Minibinder design against a putative thioesterase domain

This site asks a binder to cover a small hydrophobic patch while accommodating the acidic side chains, basic side chains and exposed backbone around it. The target is a putative thioesterase domain-containing protein from Gammaproteobacteria. All structures and binding effects here are computed, and none is measured at the bench.

Target sequence: MASAAPKSTTAEETLSAILRNGIPLTGFMGVTIHDCNAEHLRLAAPYEPNRNHKGAAFGGSLAALAVVTGWSVVELACRERDLDAEVVIGRLDVNYLAPITCVMVSRCVRPDPETLKRFVDNFMIRGKAVMDLEIIIEGERSAHSVMSRARYVALRRKSERDAKN

Starting minibinder, 89 residues: GDKMTEEQLEQVEEMLENNPDLNKKELKTMRKYLEEKLEEVEGKNSQYAELLKQLIEIFKEAEAEDPEEYKKEKQKEMKKLVKEYKKQR

The binder's first helix rests Q11, E14 and M15 against target I125. The following loop meets target R156 and R161, and the second helix lays T29, M30 and Y33 over target M124. Each candidate adds binder mutations to the template, meaning the best design so far, and is compared with it.

Candidate 1. The predicted call on N19->S/Y33->N is greatly reduced binding. In the template, loop residue N19 hydrogen-bonds to target R156 and the M124 backbone, while binder Y33 covers target V120, D121 and M124 and hydrogen-bonds to D121. The shorter replacements may not reach these partners, but the candidate cannot be placed reliably, so that remains an inference.

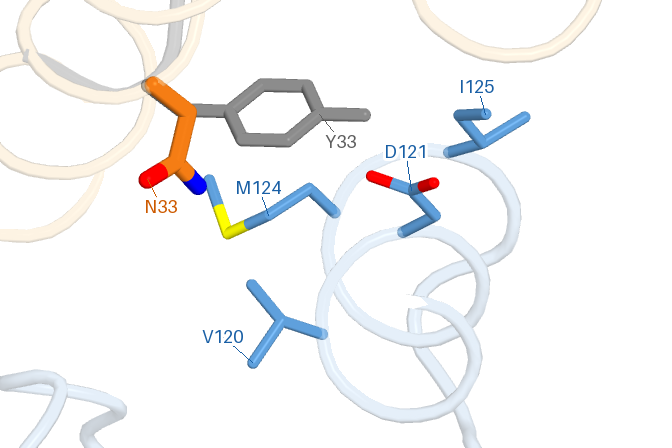
Y33->N overlaid on the template's pose near target V120, D121, M124 and I125, with the old side chain gray, the new one orange and target residues blue. Here and below, any dashes link polar atoms that lie close in one sampled model; the discussion ignores those that don't recur across predictions.

Candidate 2. For N19->Y/L22->F/T29->I, the modelled interface binds about the same, and the template stays. Binder Y19 loses the asparagine's hydrogen bonds, and I29 keeps target M124 but gives up D82. In the binder loop, F22 adds packing against target M124. The binder shifts, bringing its N23 and K25 to target D82, which may offset the losses.

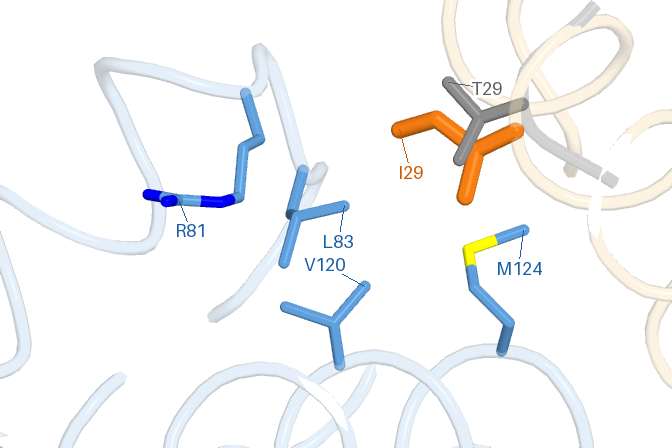
T29->I near target R81, L83, V120 and M124, with the old binder overlaid on the new pose.

Candidate 3. N19->E/E36->R, placed in the template, is predicted to be strongly unfavorable to binding. No dependable bound arrangement emerges. Binder E36, on the second helix, pairs with target R81, so arginine could turn attraction into repulsion. Binder E19, unlike asparagine, has no side-chain donor for the target M124 backbone. Either change could be responsible.

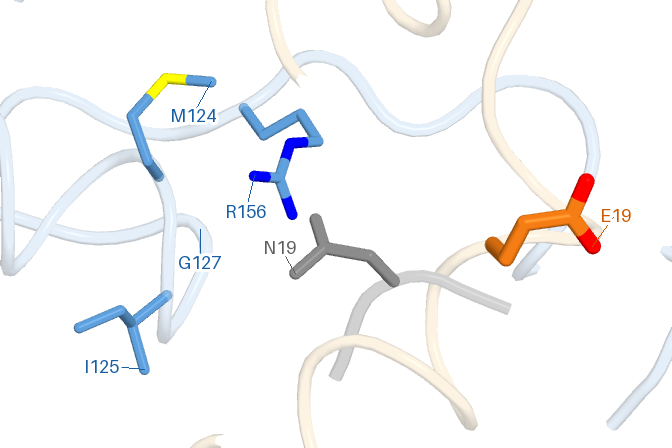
N19->E beside target M124, I125, G127 and R156.

Candidate 4. The model's output for L22->V/M30->I/K37->L is severely impaired binding. The original residues respectively touch target R156, touch target M124 and form a salt bridge with target D121. Beta-branched replacements may fit the first two sites poorly, and leucine cannot pair with aspartate, though the candidate's placement is too uncertain to confirm this.

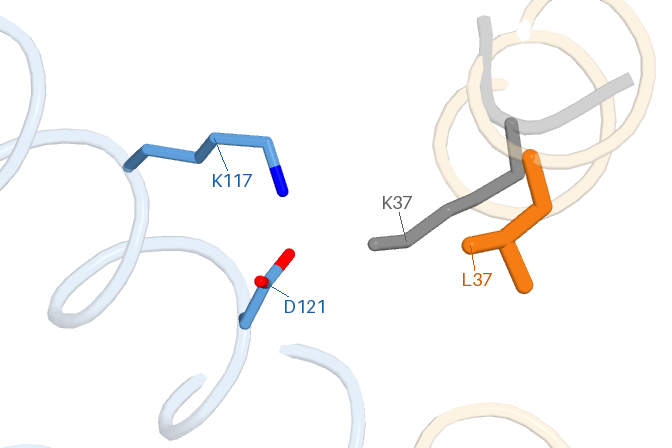
K37->L overlaid on the template's pose, with target K117 and D121.

Candidate 5. Against the target, N18->S/D21->R is predicted to perform on par with the template and is not kept. On the binder's first helix, S18 still touches target R126 but loses the hydrogen bond to the I125 backbone, which binder N19 picks up. Loop residue R21 retains target R161 and forms a salt bridge with D162. Gains and losses appear to balance.

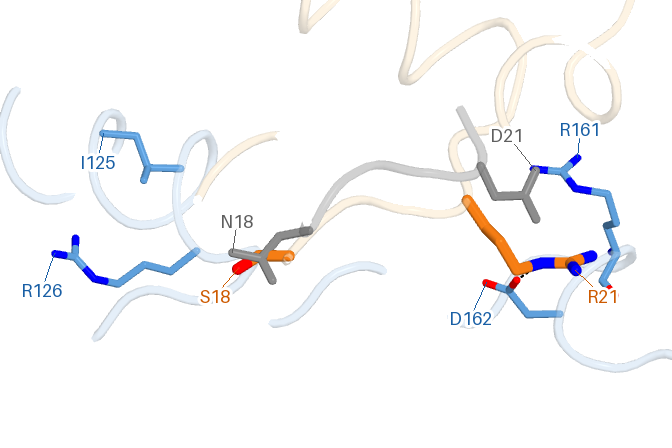
D21->R and N18->S with target I125, R126, R161 and D162.

Candidate 6. The predicted call on D21->N/K25->R is enhanced binding, and this becomes the template. On the second helix, binder K25 only grazes target D84, whereas R25 lies against it and forms a salt bridge, plausibly helped by its long, broad side chain. Binder N21 keeps the contacts with target R161 while shedding a negative charge. The two contributions are not separated.

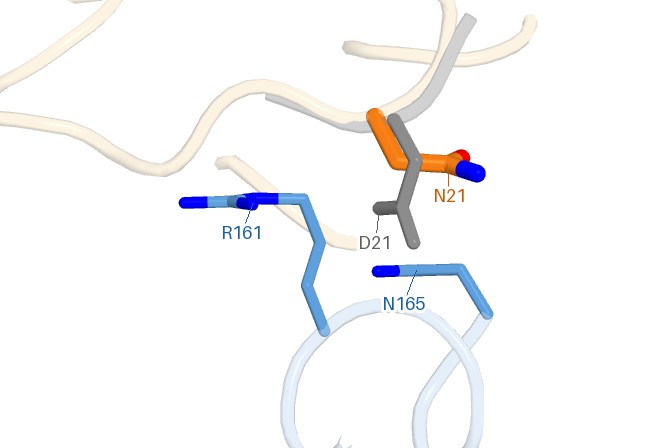
D21->N beside target R161 and N165.

Candidate 7. For E26->Q/Q88->R, the modelled interface binds much as before, so neither is kept. On the second helix, binder E26 pairs with target R156 and R161 but sits near the like-charged D84. Q26 exchanges those salt bridges for hydrogen bonds to target D84 and the R157 backbone, while binder N21 loses target R161. Binder position 88, on the fourth helix, makes no lasting contact either way.

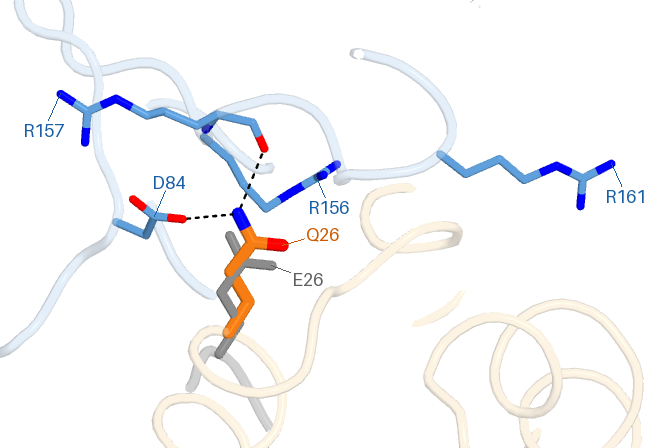
E26->Q among target D84, R156, R157 and R161.

Candidate 8. In the template, N21->L/E36->D seems unfavorable to predicted binding. Binder L21 loses target R161 and only brushes D162, and the shorter D36 no longer reaches target R81. The salt bridge from binder E26 to target R161 also goes. Leucine may suit this charged loop poorly, but its effect is not isolated.

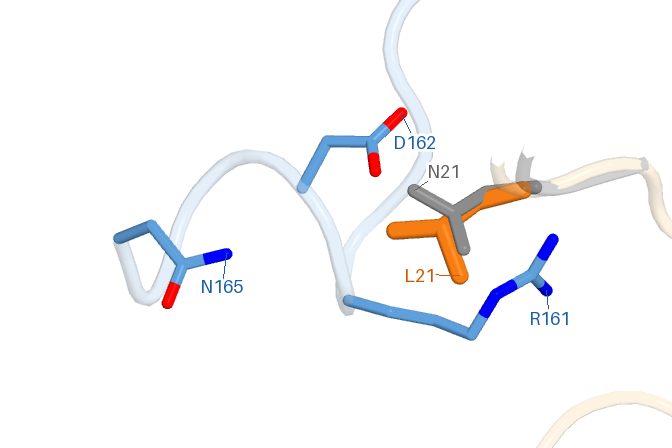
N21->L near target R161, D162 and N165.

Candidate 9. The model's output for N21->D/E26->D is essentially unaltered binding, and the template stays. Binder D26 keeps the salt bridge to target R156 but loses R161, which pairs with binder E68 instead. Binder D21 hydrogen-bonds to target S159 but approaches the acidic D162. These exchanges may cancel out.

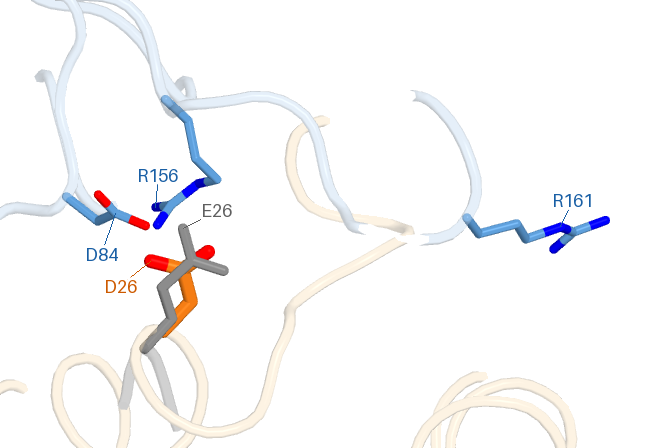
E26->D with target D84, R156 and R161.

Candidate 10. E14->Q/E36->V/E68->Q is expected to perform on par with the template and is not carried forward. Binder Q14 replaces a salt bridge to target R126 with a hydrogen bond, V36 loses target R81, and fourth-helix Q68 just skims target N165. This suggests that neither lost salt bridge is essential.

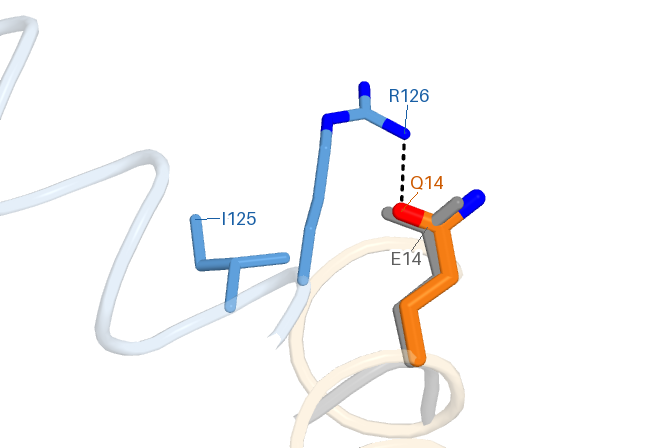
E14->Q beside target I125 and R126.

Candidate 11. The predicted call on N21->D/E26->Q is no real change in binding, leaving the template in place. Binder Q26 again hydrogen-bonds to target D84 and the R157 backbone, while binder D21 loses target R161 and sits near D162. One charge conflict is apparently exchanged for another.

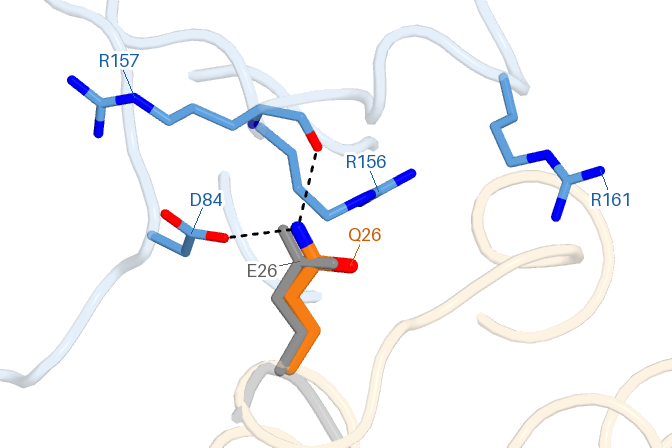
E26->Q with target D84, R156, R157 and R161.

Candidate 12. For N18->H/R25->T/E26->L, the modelled interface binds far worse, and no trustworthy complex emerges. Threonine and leucine cannot supply the template's salt bridges to target D84, R156 and R161, and histidine may disturb the hydrogen bond to the target I125 backbone. Stripping partners from so polar a surface is a plausible cause.

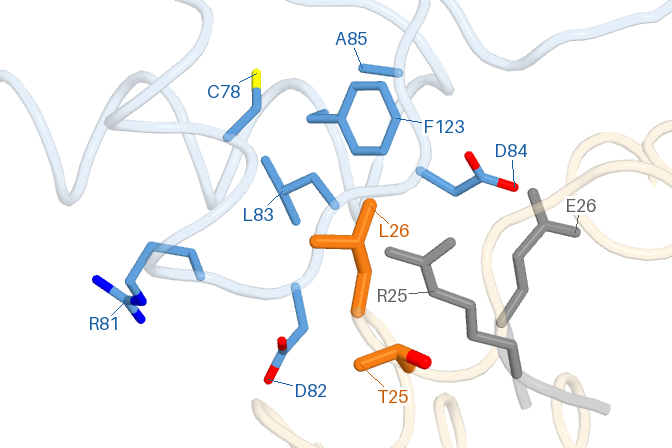
E26->L and R25->T overlaid on the template's pose near target R81, D82, L83 and D84.

Candidate 13. N19->I/T29->H/Y33->I, placed in the template, is predicted to be highly unfavorable to binding. The isoleucine side chains cannot reproduce the hydrogen bonds to target R156, D121 and the M124 backbone, and histidine may crowd target D82. With the binder's position unresolved, the damage cannot be assigned to one mutation.

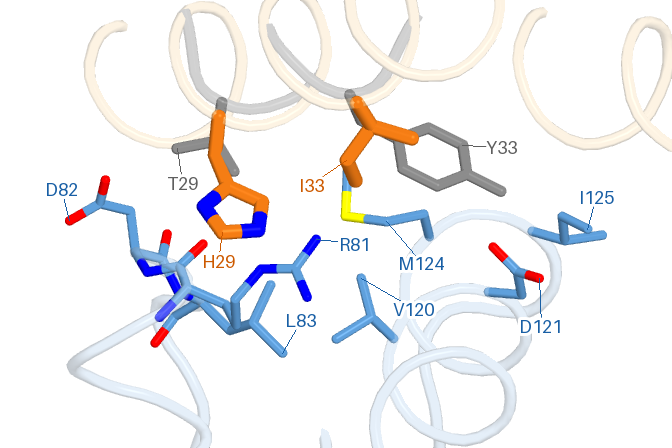
T29->H and Y33->I overlaid on the template's pose near target D82, V120, D121 and M124.

Candidate 14. The model's output for R25->Y/Y33->W is impaired binding. Binder Y25 touches target D82 and D84 and hydrogen-bonds to the D82 backbone, but cannot form a salt bridge. Binder W33 keeps the hydrogen bond to target D121, with its packing moving from V120 to I125. The lost charge, the bulkier ring or both may be to blame.

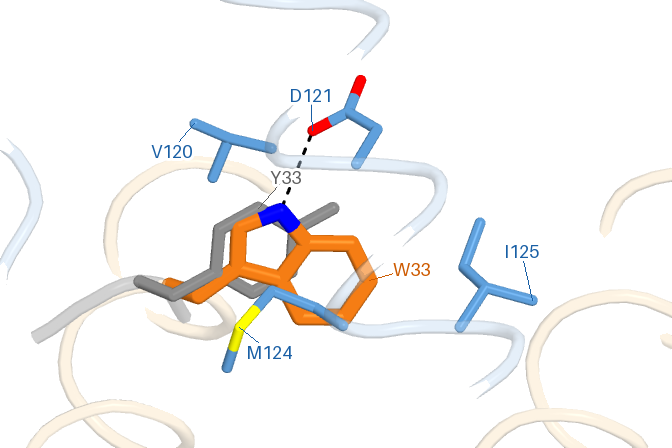
Y33->W against target V120, D121, M124 and I125.

Candidate 15. Against the target, E26->Q/V41->A/Q47->E is predicted to outperform the template, and it takes its place. Binder Q26 hydrogen-bonds to target D84 and the R157 backbone, and binder R25 gains a salt bridge with target D82. Yet candidate 7 shows these contacts without improving. Binder positions 41 and 47, on the second and third helices, have no persistent target contact before or after, so the contacts do not fully explain the gain.

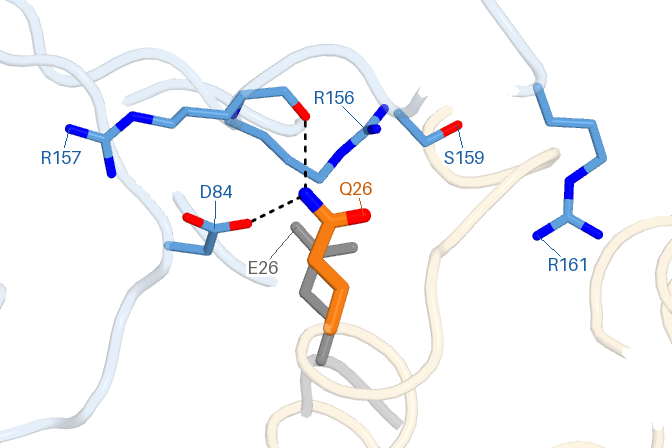
E26->Q among target D84, R156, R157, S159 and R161.

Candidate 16. The predicted call on T29->L/P67->E is reduced binding. Binder L29 touches target L83 and M124 but loses the hydrogen bond to the D82 backbone, and binder Q26 loses its packing against target D84 and R156. Candidate 2 tolerates isoleucine here alongside other changes, so the missing hydroxyl may not be the whole cause. On the fourth helix, E67 gives up proline's faint contact with target R161.

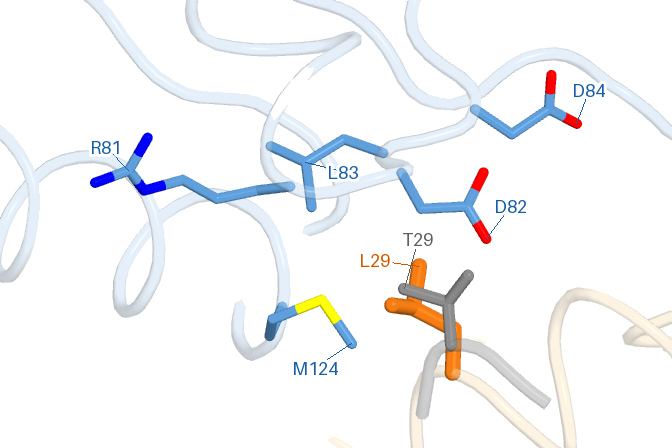
T29->L with target R81, D82, L83, D84 and M124.

The best design overall is candidate 15, which carries D21->N/K25->R/E26->Q/V41->A/Q47->E. It is predicted to bind better than the starting design, and its interface is modelled with confidence.

Final sequence: GDKMTEEQLEQVEEMLENNPNLNKRQLKTMRKYLEEKLEEAEGKNSEYAELLKQLIEIFKEAEAEDPEEYKKEKQKEMKKLVKEYKKQR

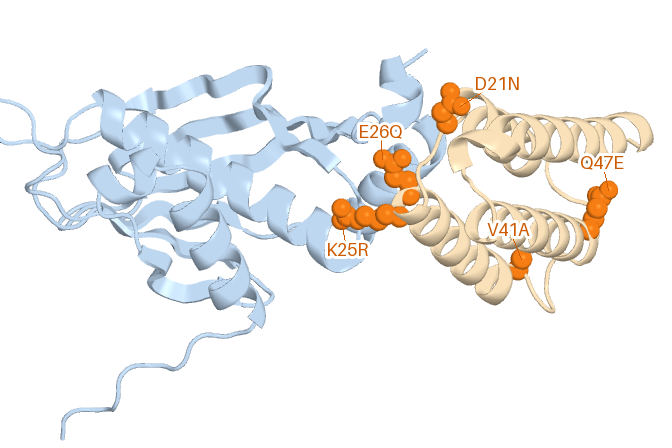
The final complex, with the target pale blue, the binder pale orange and side chains that differ from the start as orange spheres.

The predictions favor a binder that covers target M124 and I125 and makes hydrogen bonds around them. Binder M15, M30 and Y33 provide hydrophobic cover, with the tyrosine also bonding to target D121, while binder L22 rests against target R156. Small polar side chains at binder N18, N19 and T29 engage the target backbone. These can be replaced in some combinations, apparently when neighboring residues make up the contacts.

Facing target D82 and D84, the favored arrangement is arginine at binder position 25 and glutamine at 26, with asparagine at 21 toward the target's R161 and D162 loop. The glutamine accompanies a predicted gain only together with binder A41 and E47. The salt bridges of binder E14 and E36 look dispensable.

The predictions argue against replacing binder N19 and Y33 together, or removing the charge at position 25. Leucine at binder positions 21, 26, 29 or 37, glutamate at 19 and arginine at 36 also appear only in poorer candidates. Every candidate combines mutations, so these preferences for individual positions remain inferences.